The target is a fibronectin type-II domain-containing protein from Eurotiales.

Target sequence: MQFKSTALMALVTLTTASPITKRTTDTVTDSWPVSGFSVGCSPAACVYKFAVTRAAGPYNPGFNTTCEGNDYTSDWQSCGDSSVSAKIVPKTSPFWEVDVMHTYDTVNKEGWAQALANATVEDTVSNFIVTIYQTESVE

Starting antibody Fv, numbered sequentially along each chain: VH: QVQLVQSGAEVKKPGASVKVSCKAFGYTKTYYFIHWVRQAPGQGLEWVGWINPENGYTNYAQKFQGRVTMTRDTSISTAYMELSRLRSDDTAVYYCARIDPTLRGFGIWGQGTMVTVSS VL: DIQMTQSPSSVSASVGDRVTIACRASESISNKLNWYQQRPGKAPQLLIYAASNLESGVPSRFSGSGSGTDFTLTINSLQPEDFATYYCQQSSSDTATFGGGTKLEIK

Predicted structure:
């Protein structure tokens, strides 16, 4: 099962592809502010907490939520807004990768879209921007 | 530049309680877990427990359940460990420490607080 | 509880010697083992994390190895500042368990 994206603002060409049409957008600067980032650790695992927002646009509803979780797993963990998920990935000390995923219904369609954003930050940084690196949609 | 500074030495009688403080300097965050580790004279290191300053949640080693209480005052970046019903074998240096999140090891230690329990 | 058994409890050595310290866990802890150095009258200092990774600023004469239940700390070409007590510690569970320590003394 595969479909190709055709670059047209009003047209999606369904031919062949991965199961999801991947599109690189001019909105690489679509930036999601993170505030209040914190990590605390027991001997076995770390827990994280932060707030993150995304401005609504023509095709995404935006969000404003708090994300909390742990690093017992590498799986995505739901935030306060169920359309948003997050995880943290340890990097070379003292850096963390912070990942955020936004999944939402497509405008005027019965499909869904997904945007993935991340940043790599030092463990002392509380406020930063995660930047989209991948978007997908399924119709 | 993160520093943990502890309260001064204490001398107590058996049956009393002691409360040791640990004040964090050099960072604006108050949510790093504070761990407590003790060391009796000539002996090894023994973990007592941790407190999450963000929400006040604690986890104590089973040996200390019922005798230890950890608290915090986030307005002054200070954590406390209180040990009650002291016995002579509670004589030890009590350290506070912080785990480095990416290393998963105790990278920052306080200077230690000597608690002596003698009749 | 995961018990950590450290050996030897003490060792005498000379400057320039090579010393190996062993640590055994009562169950598998993967690579989740840390080593600390403690000088008399001072707090412990993190030396090695995740079995084999040197903390920043630790001299390359220190090395760690092992996985599962058996771990070693090796100090090559001992220096005067290396005479201290060494502790292993497991980070596999939410409780920290330390080994009994190995005192390294000058011969």

All structures here are computed models, and the binding outcomes are predictions drawn from them, not measurements.

## Step 1: heavy-chain R104K

Heavy-chain R104, in CDR-H3, forms a salt bridge with target D71, rests against C46 and hydrogen-bonds to the A44 backbone. R104K is a predicted gain for binding and is kept. Lysine loses the hydrogen bond but retains the rest, so its slimmer charged tip may simply fit better.

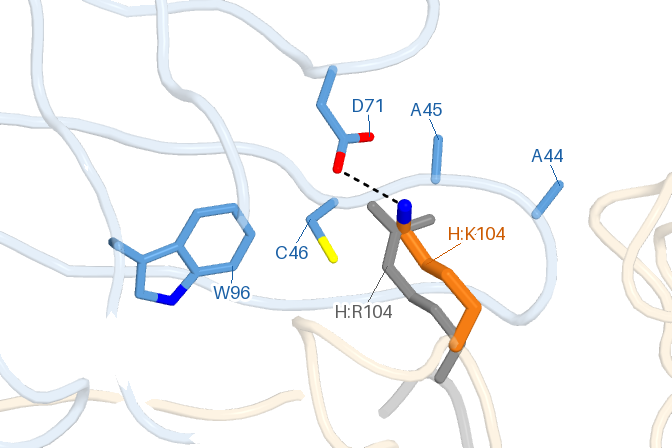
Heavy-chain R104K, with the old side chain gray, the new one orange, and target residues including A44, C46 and D71 blue. In every panel, a dashed line is a polar contact in that particular model; some don't hold up in repeat predictions, and the text doesn't count them.

## Step 2: light-chain S93I and T95V

In CDR-L3, light-chain S93 grazes target P43 and A44, and T95 grazes P43. This variant's predicted binding is stronger than that of the best design so far, so both mutations stay. Neither new side chain makes much contact, but light-chain D94 gains a hydrogen bond to the target A44 backbone, while heavy-chain E54 loses its salt bridge with target K49. The branched neighbours may help position D94.

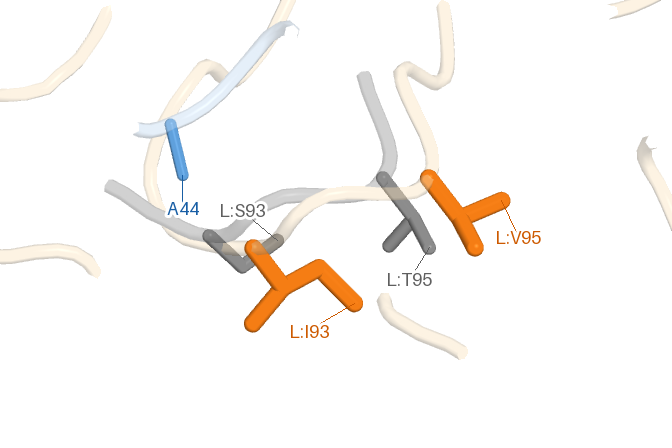
Light-chain S93I and T95V near target A44.

## Step 3: light-chain I93V

Light-chain I93 only brushes target P43 and A44. Basically, I93V moves predicted binding nowhere, and isoleucine stays. Valine makes the same glancing contact, which suggests the extra carbon does little.

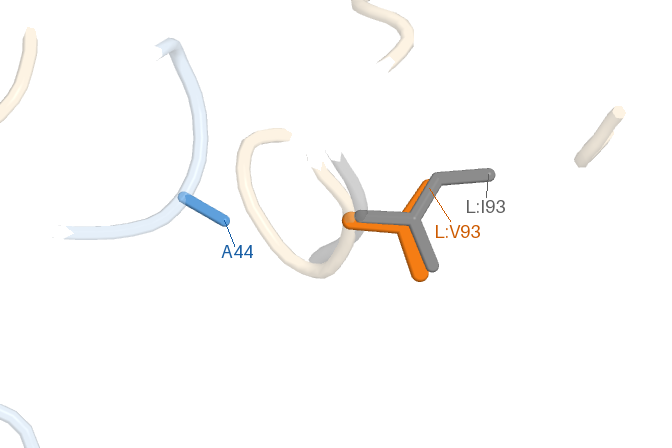
Light-chain I93V beside target A44.

## Step 4: light-chain A96G

Light-chain A96 sets its methyl group against target P43. A96G is a large loss for predicted binding and is dropped. The variant cannot be placed reliably on the target. Glycine probably removes a snug contact and may also loosen CDR-L3.

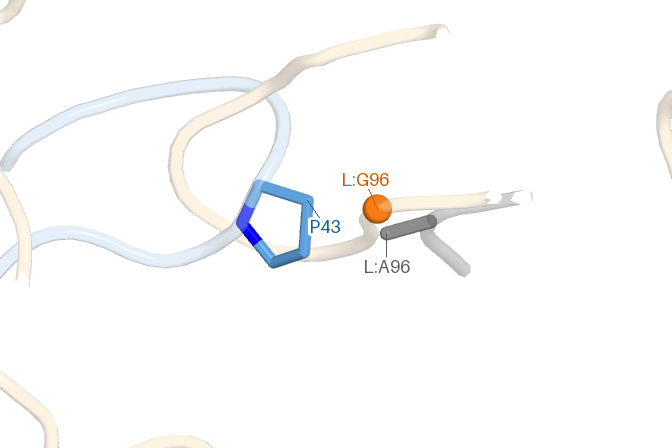
Light-chain A96G overlaid on the earlier pose, beside target P43.

## Step 5: light-chain S91G and S92K

Both light-chain serines skim target A44, and S91 also skims P43. Modelled binding for the pair is on par with the best design so far, and neither is adopted. The new residues remain peripheral, which may explain the tolerance. Heavy-chain E54 regains its salt bridge with target K49, without a net benefit.

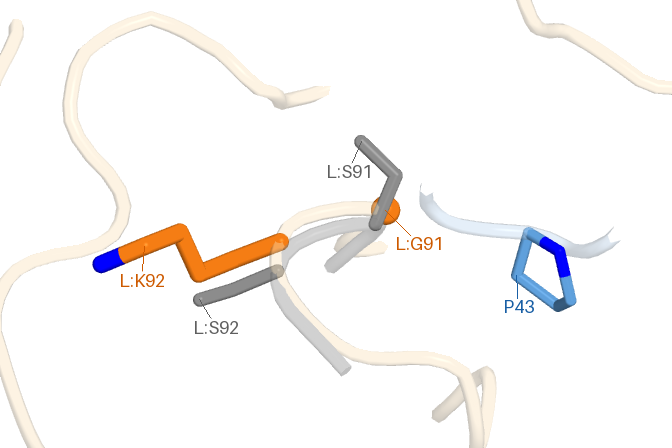
Light-chain S91G and S92K near target P43.

## Step 6: heavy-chain F33H and light-chain D94S

Heavy-chain F33, in CDR-H1, lies across target G40, C41 and S42. Light-chain D94 hydrogen-bonds to target S42 and the A44 backbone. Together, the mutations push predicted binding sharply downward and are discarded. No dependable pose emerges. Histidine is more polar than phenylalanine, and serine lacks aspartate's reach and charge, so either could be responsible.

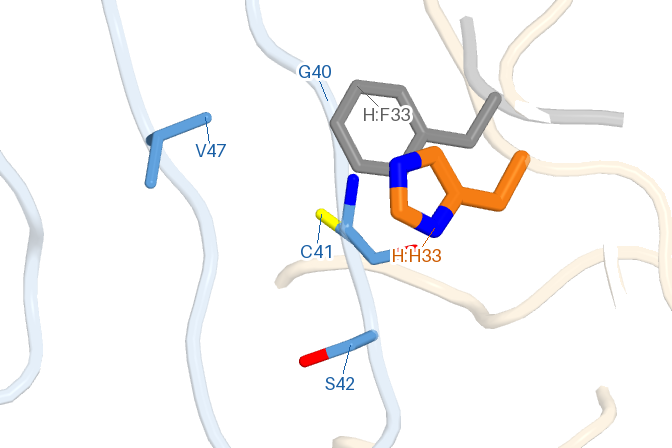
Heavy-chain F33H with target G40, C41, S42 and V47.

## Step 7: heavy-chain L103I and light-chain I93S

Heavy-chain L103 leans on target S93, while light-chain I93 sits at the fringe of target P43 and A44. The pair is binding-neutral in the prediction and is not kept. Heavy-chain I103 has no consistent contact, but neighbouring K104 now meets target A44 and A45, perhaps compensating. The light-chain serine stays marginal, so position 93 seems not to need a hydrophobic group.

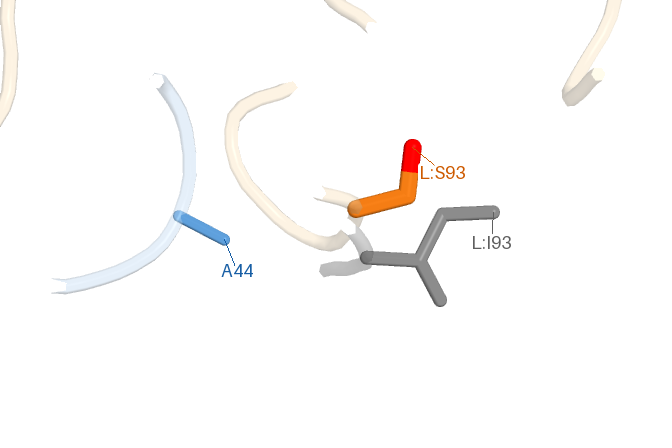
Light-chain I93S next to target A44.

## Step 8: light-chain N31K and D94S

Light-chain N31, in CDR-L1, has no stable contact, whereas D94 hydrogen-bonds to target S42 and A44. This variant is expected to bind far more weakly than the best design so far and is set aside. Its placement is too uncertain to read contacts from. D94S is the likelier cause because it alters an interface residue, though it is not tested alone.

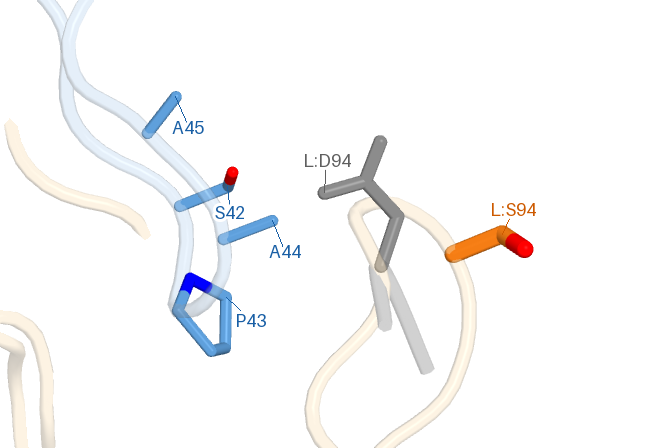
Light-chain D94S with target S42, P43, A44 and A45.

## Step 9: heavy-chain F33H and light-chain V95T

Heavy-chain F33 covers target G40 through S42, and light-chain V95 makes no lasting contact. Basically, this pair pushes computed binding downward, and neither is carried forward. Histidine hydrogen-bonds to the target C41 backbone but gives up S42, while threonine just reaches P43. Heavy-chain H35 and W47 also lose their packing on target S42 and P43, respectively. The new hydrogen bond apparently cannot make up for a looser fit here.

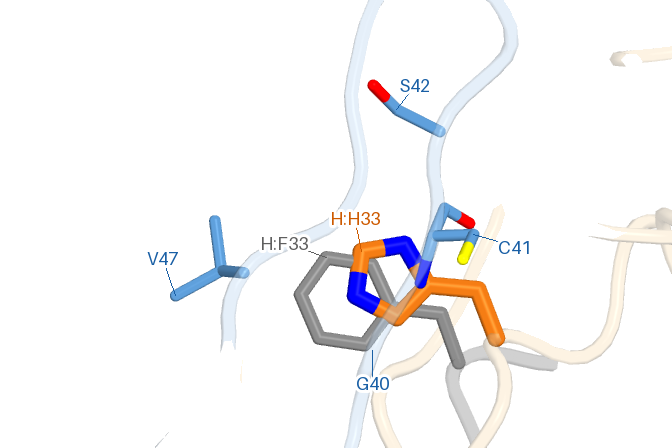
Heavy-chain F33H facing target G40, C41, S42 and V47.

## Step 10: heavy-chain F33L and light-chain D94Y

Heavy-chain F33 and light-chain D94 both engage target S42, one with its ring and the other through a hydrogen bond. The double mutation is a major predicted loss and is rejected. The model finds no convincing pose. Leucine lacks a flat aromatic face and tyrosine may crowd the target loop, but their effects cannot be separated.

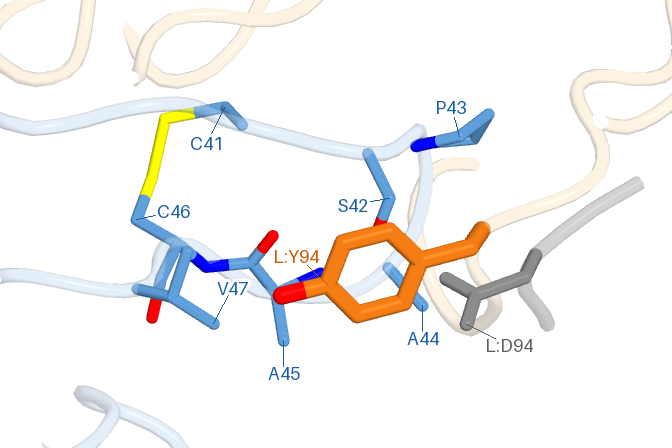
Light-chain D94Y overlaid on the earlier pose, along target C41 through V47.

## Step 11: heavy-chain F33H and K104R

Heavy-chain F33 rests on target G40 through S42, and K104 touches target C46 and pairs with D71. Predicted binding for this variant is far weaker than for the best design so far, which stands. There is no trustworthy pose to inspect. Undoing step 1 plausibly adds to a cost from histidine.

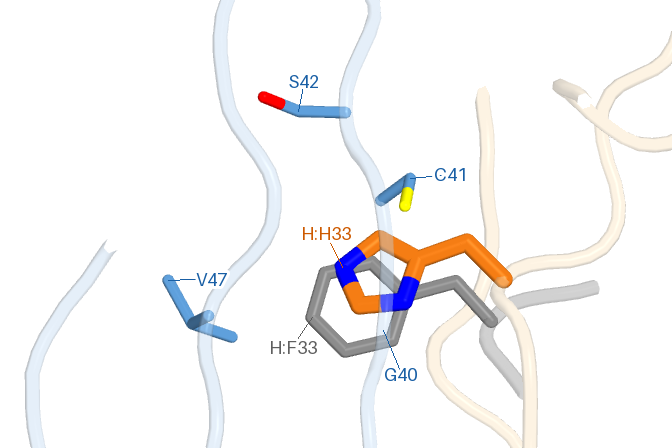
Heavy-chain F33H alongside target G40, C41, S42 and V47.

## Step 12: light-chain A96V

Light-chain A96 sits directly against target P43. Put simply, A96V drives modelled binding steeply downward, so alanine stays. The complex is not modelled with confidence. Since glycine also fares badly, the space beside this proline probably suits a methyl group and little more.

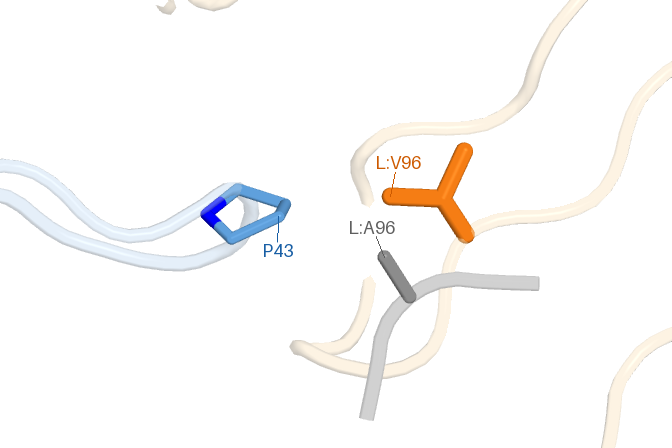
Light-chain A96V beside target P43.

## Step 13: heavy-chain E54D and L103E

Heavy-chain E54, in CDR-H2, now hydrogen-bonds to target S38, and L103 contacts target S93. The pair is a gain for predicted binding and is carried forward. Aspartate forms a salt bridge with target K49, while glutamate keeps the S93 contact and adds a hydrogen bond. Heavy-chain Y32 and R98 lose contacts with target D123. Better polar matching at either mutated site could explain the gain.

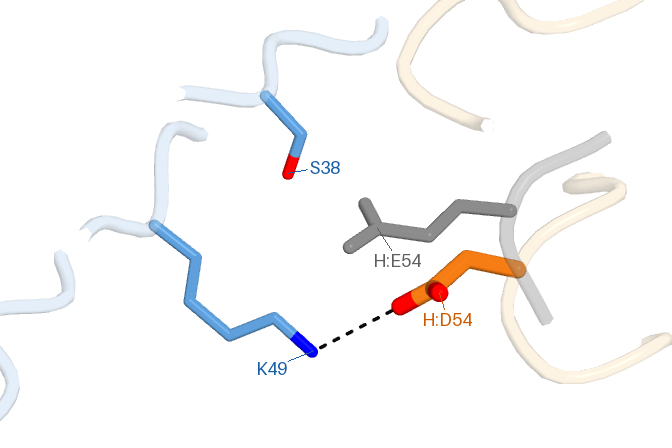
Heavy-chain E54D with target S38 and K49.

## Step 14: heavy-chain D54K and K104M

Heavy-chain D54 pairs with target K49, and heavy-chain K104 pairs with target D71 while lying along A45 and C46. Here, expected binding falls far below that of the best design so far, and both mutations are dropped. No reliable pose results. The likely reason is that neither salt bridge can form: lysine would face another lysine, and methionine is uncharged.

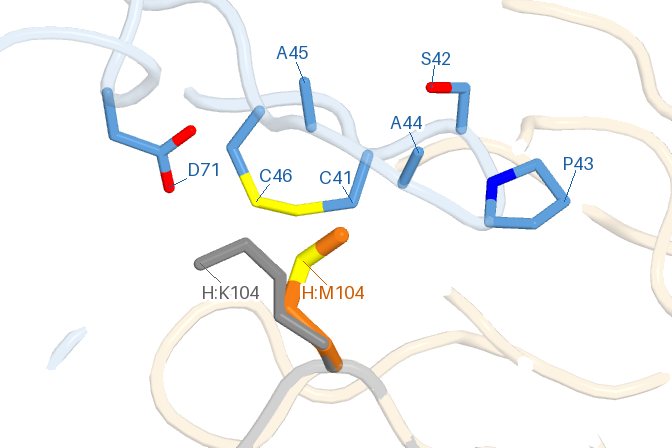
Heavy-chain K104M overlaid on the earlier pose, near target A45, C46 and D71.

## Step 15: heavy-chain Y31G and G105A

Heavy-chain Y31, in CDR-H1, rests on target S38, while G105, in CDR-H3, has no regular contact. Basically, the pair pushes predicted binding upward, and both are kept. The new glycine only skims target S38 through G40, and the alanine makes no steady contact. However, heavy-chain K29 now meets target S38 and hydrogen-bonds to the backbones of F37 and D123. Removing the ring may let that lysine in, though alanine could also help by steadying CDR-H3.

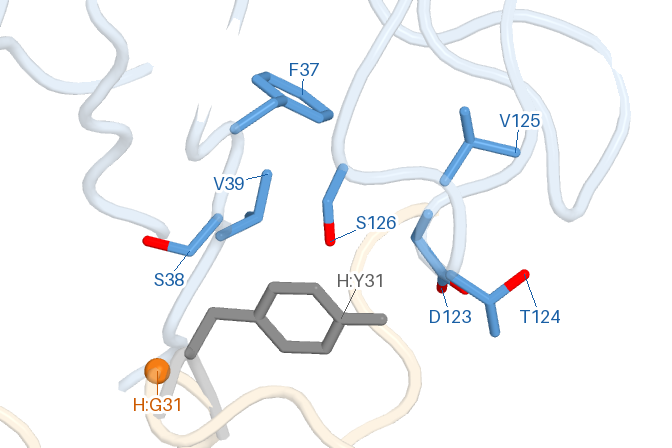
Heavy-chain Y31G near target F37, S38, V39 and D123.

## Step 16: heavy-chain H35Y and light-chain I93L

Heavy-chain H35 hydrogen-bonds to the target C41 backbone and presses against S42 and P43. Light-chain I93 hardly reaches target P43 and A44. The pair is a large predicted loss and is not adopted. The pose is unresolved, but light-chain position 93 has tolerated other changes, so an oversized tyrosine is the stronger suspect.

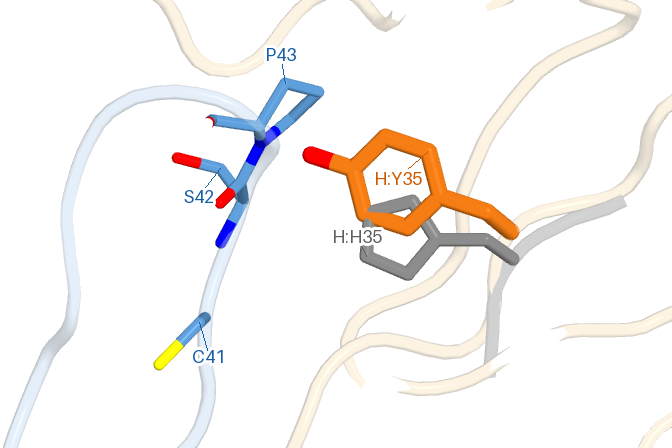
Heavy-chain H35Y overlaid on the earlier pose, with target C41, S42 and P43.

## What the predictions favor

The best design overall comes from step 15: VH: QVQLVQSGAEVKKPGASVKVSCKAFGYTKTGYFIHWVRQAPGQGLEWVGWINPDNGYTNYAQKFQGRVTMTRDTSISTAYMELSRLRSDDTAVYYCARIDPTEKAFGIWGQGTMVTVSS VL: DIQMTQSPSSVSASVGDRVTIACRASESISNKLNWYQQRPGKAPQLLIYAASNLESGVPSRFSGSGSGTDFTLTINSLQPEDFATYYCQQSSIDVATFGGGTKLEIK

It carries heavy-chain Y31G, E54D, L103E, R104K and G105A, plus light-chain S93I and T95V. Its predicted binding is far better than the starting design's, with moderate confidence in the modelled interface.

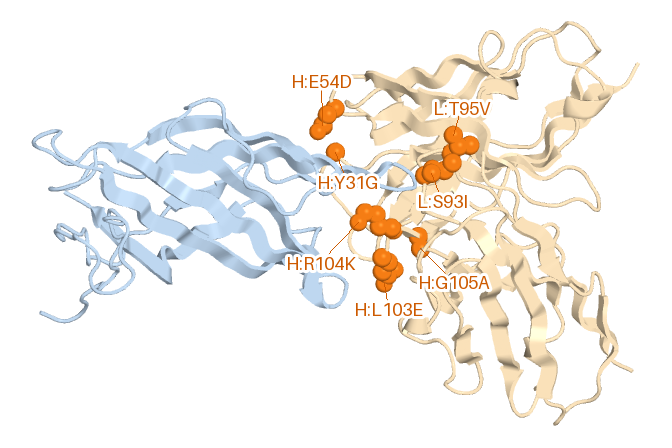
The final complex, with the target pale blue, the binder pale orange and side chains that differ from the start as orange spheres.

The predictions favor a close fit around target G40 through C46. That means an aromatic, nonpolar ring at heavy-chain 33, a hydrogen-bonding histidine at heavy-chain 35, aspartate at light-chain 94 and alanine at light-chain 96. Of these, only the alanine is tested in isolation.

Around that core, they favor complementary polar groups on the heavy chain: lysine over arginine at 104 for target D71, aspartate at 54 for target K49, and glutamate at 103 for target S93. A small residue at heavy-chain 31 may help K29 reach the target backbone. Light-chain positions 91 to 93 look permissive. Avoid adding bulk or removing packing beside target P43, giving up the hydrogen bonds of light-chain D94, and removing or reversing the charges that face target K49 and D71.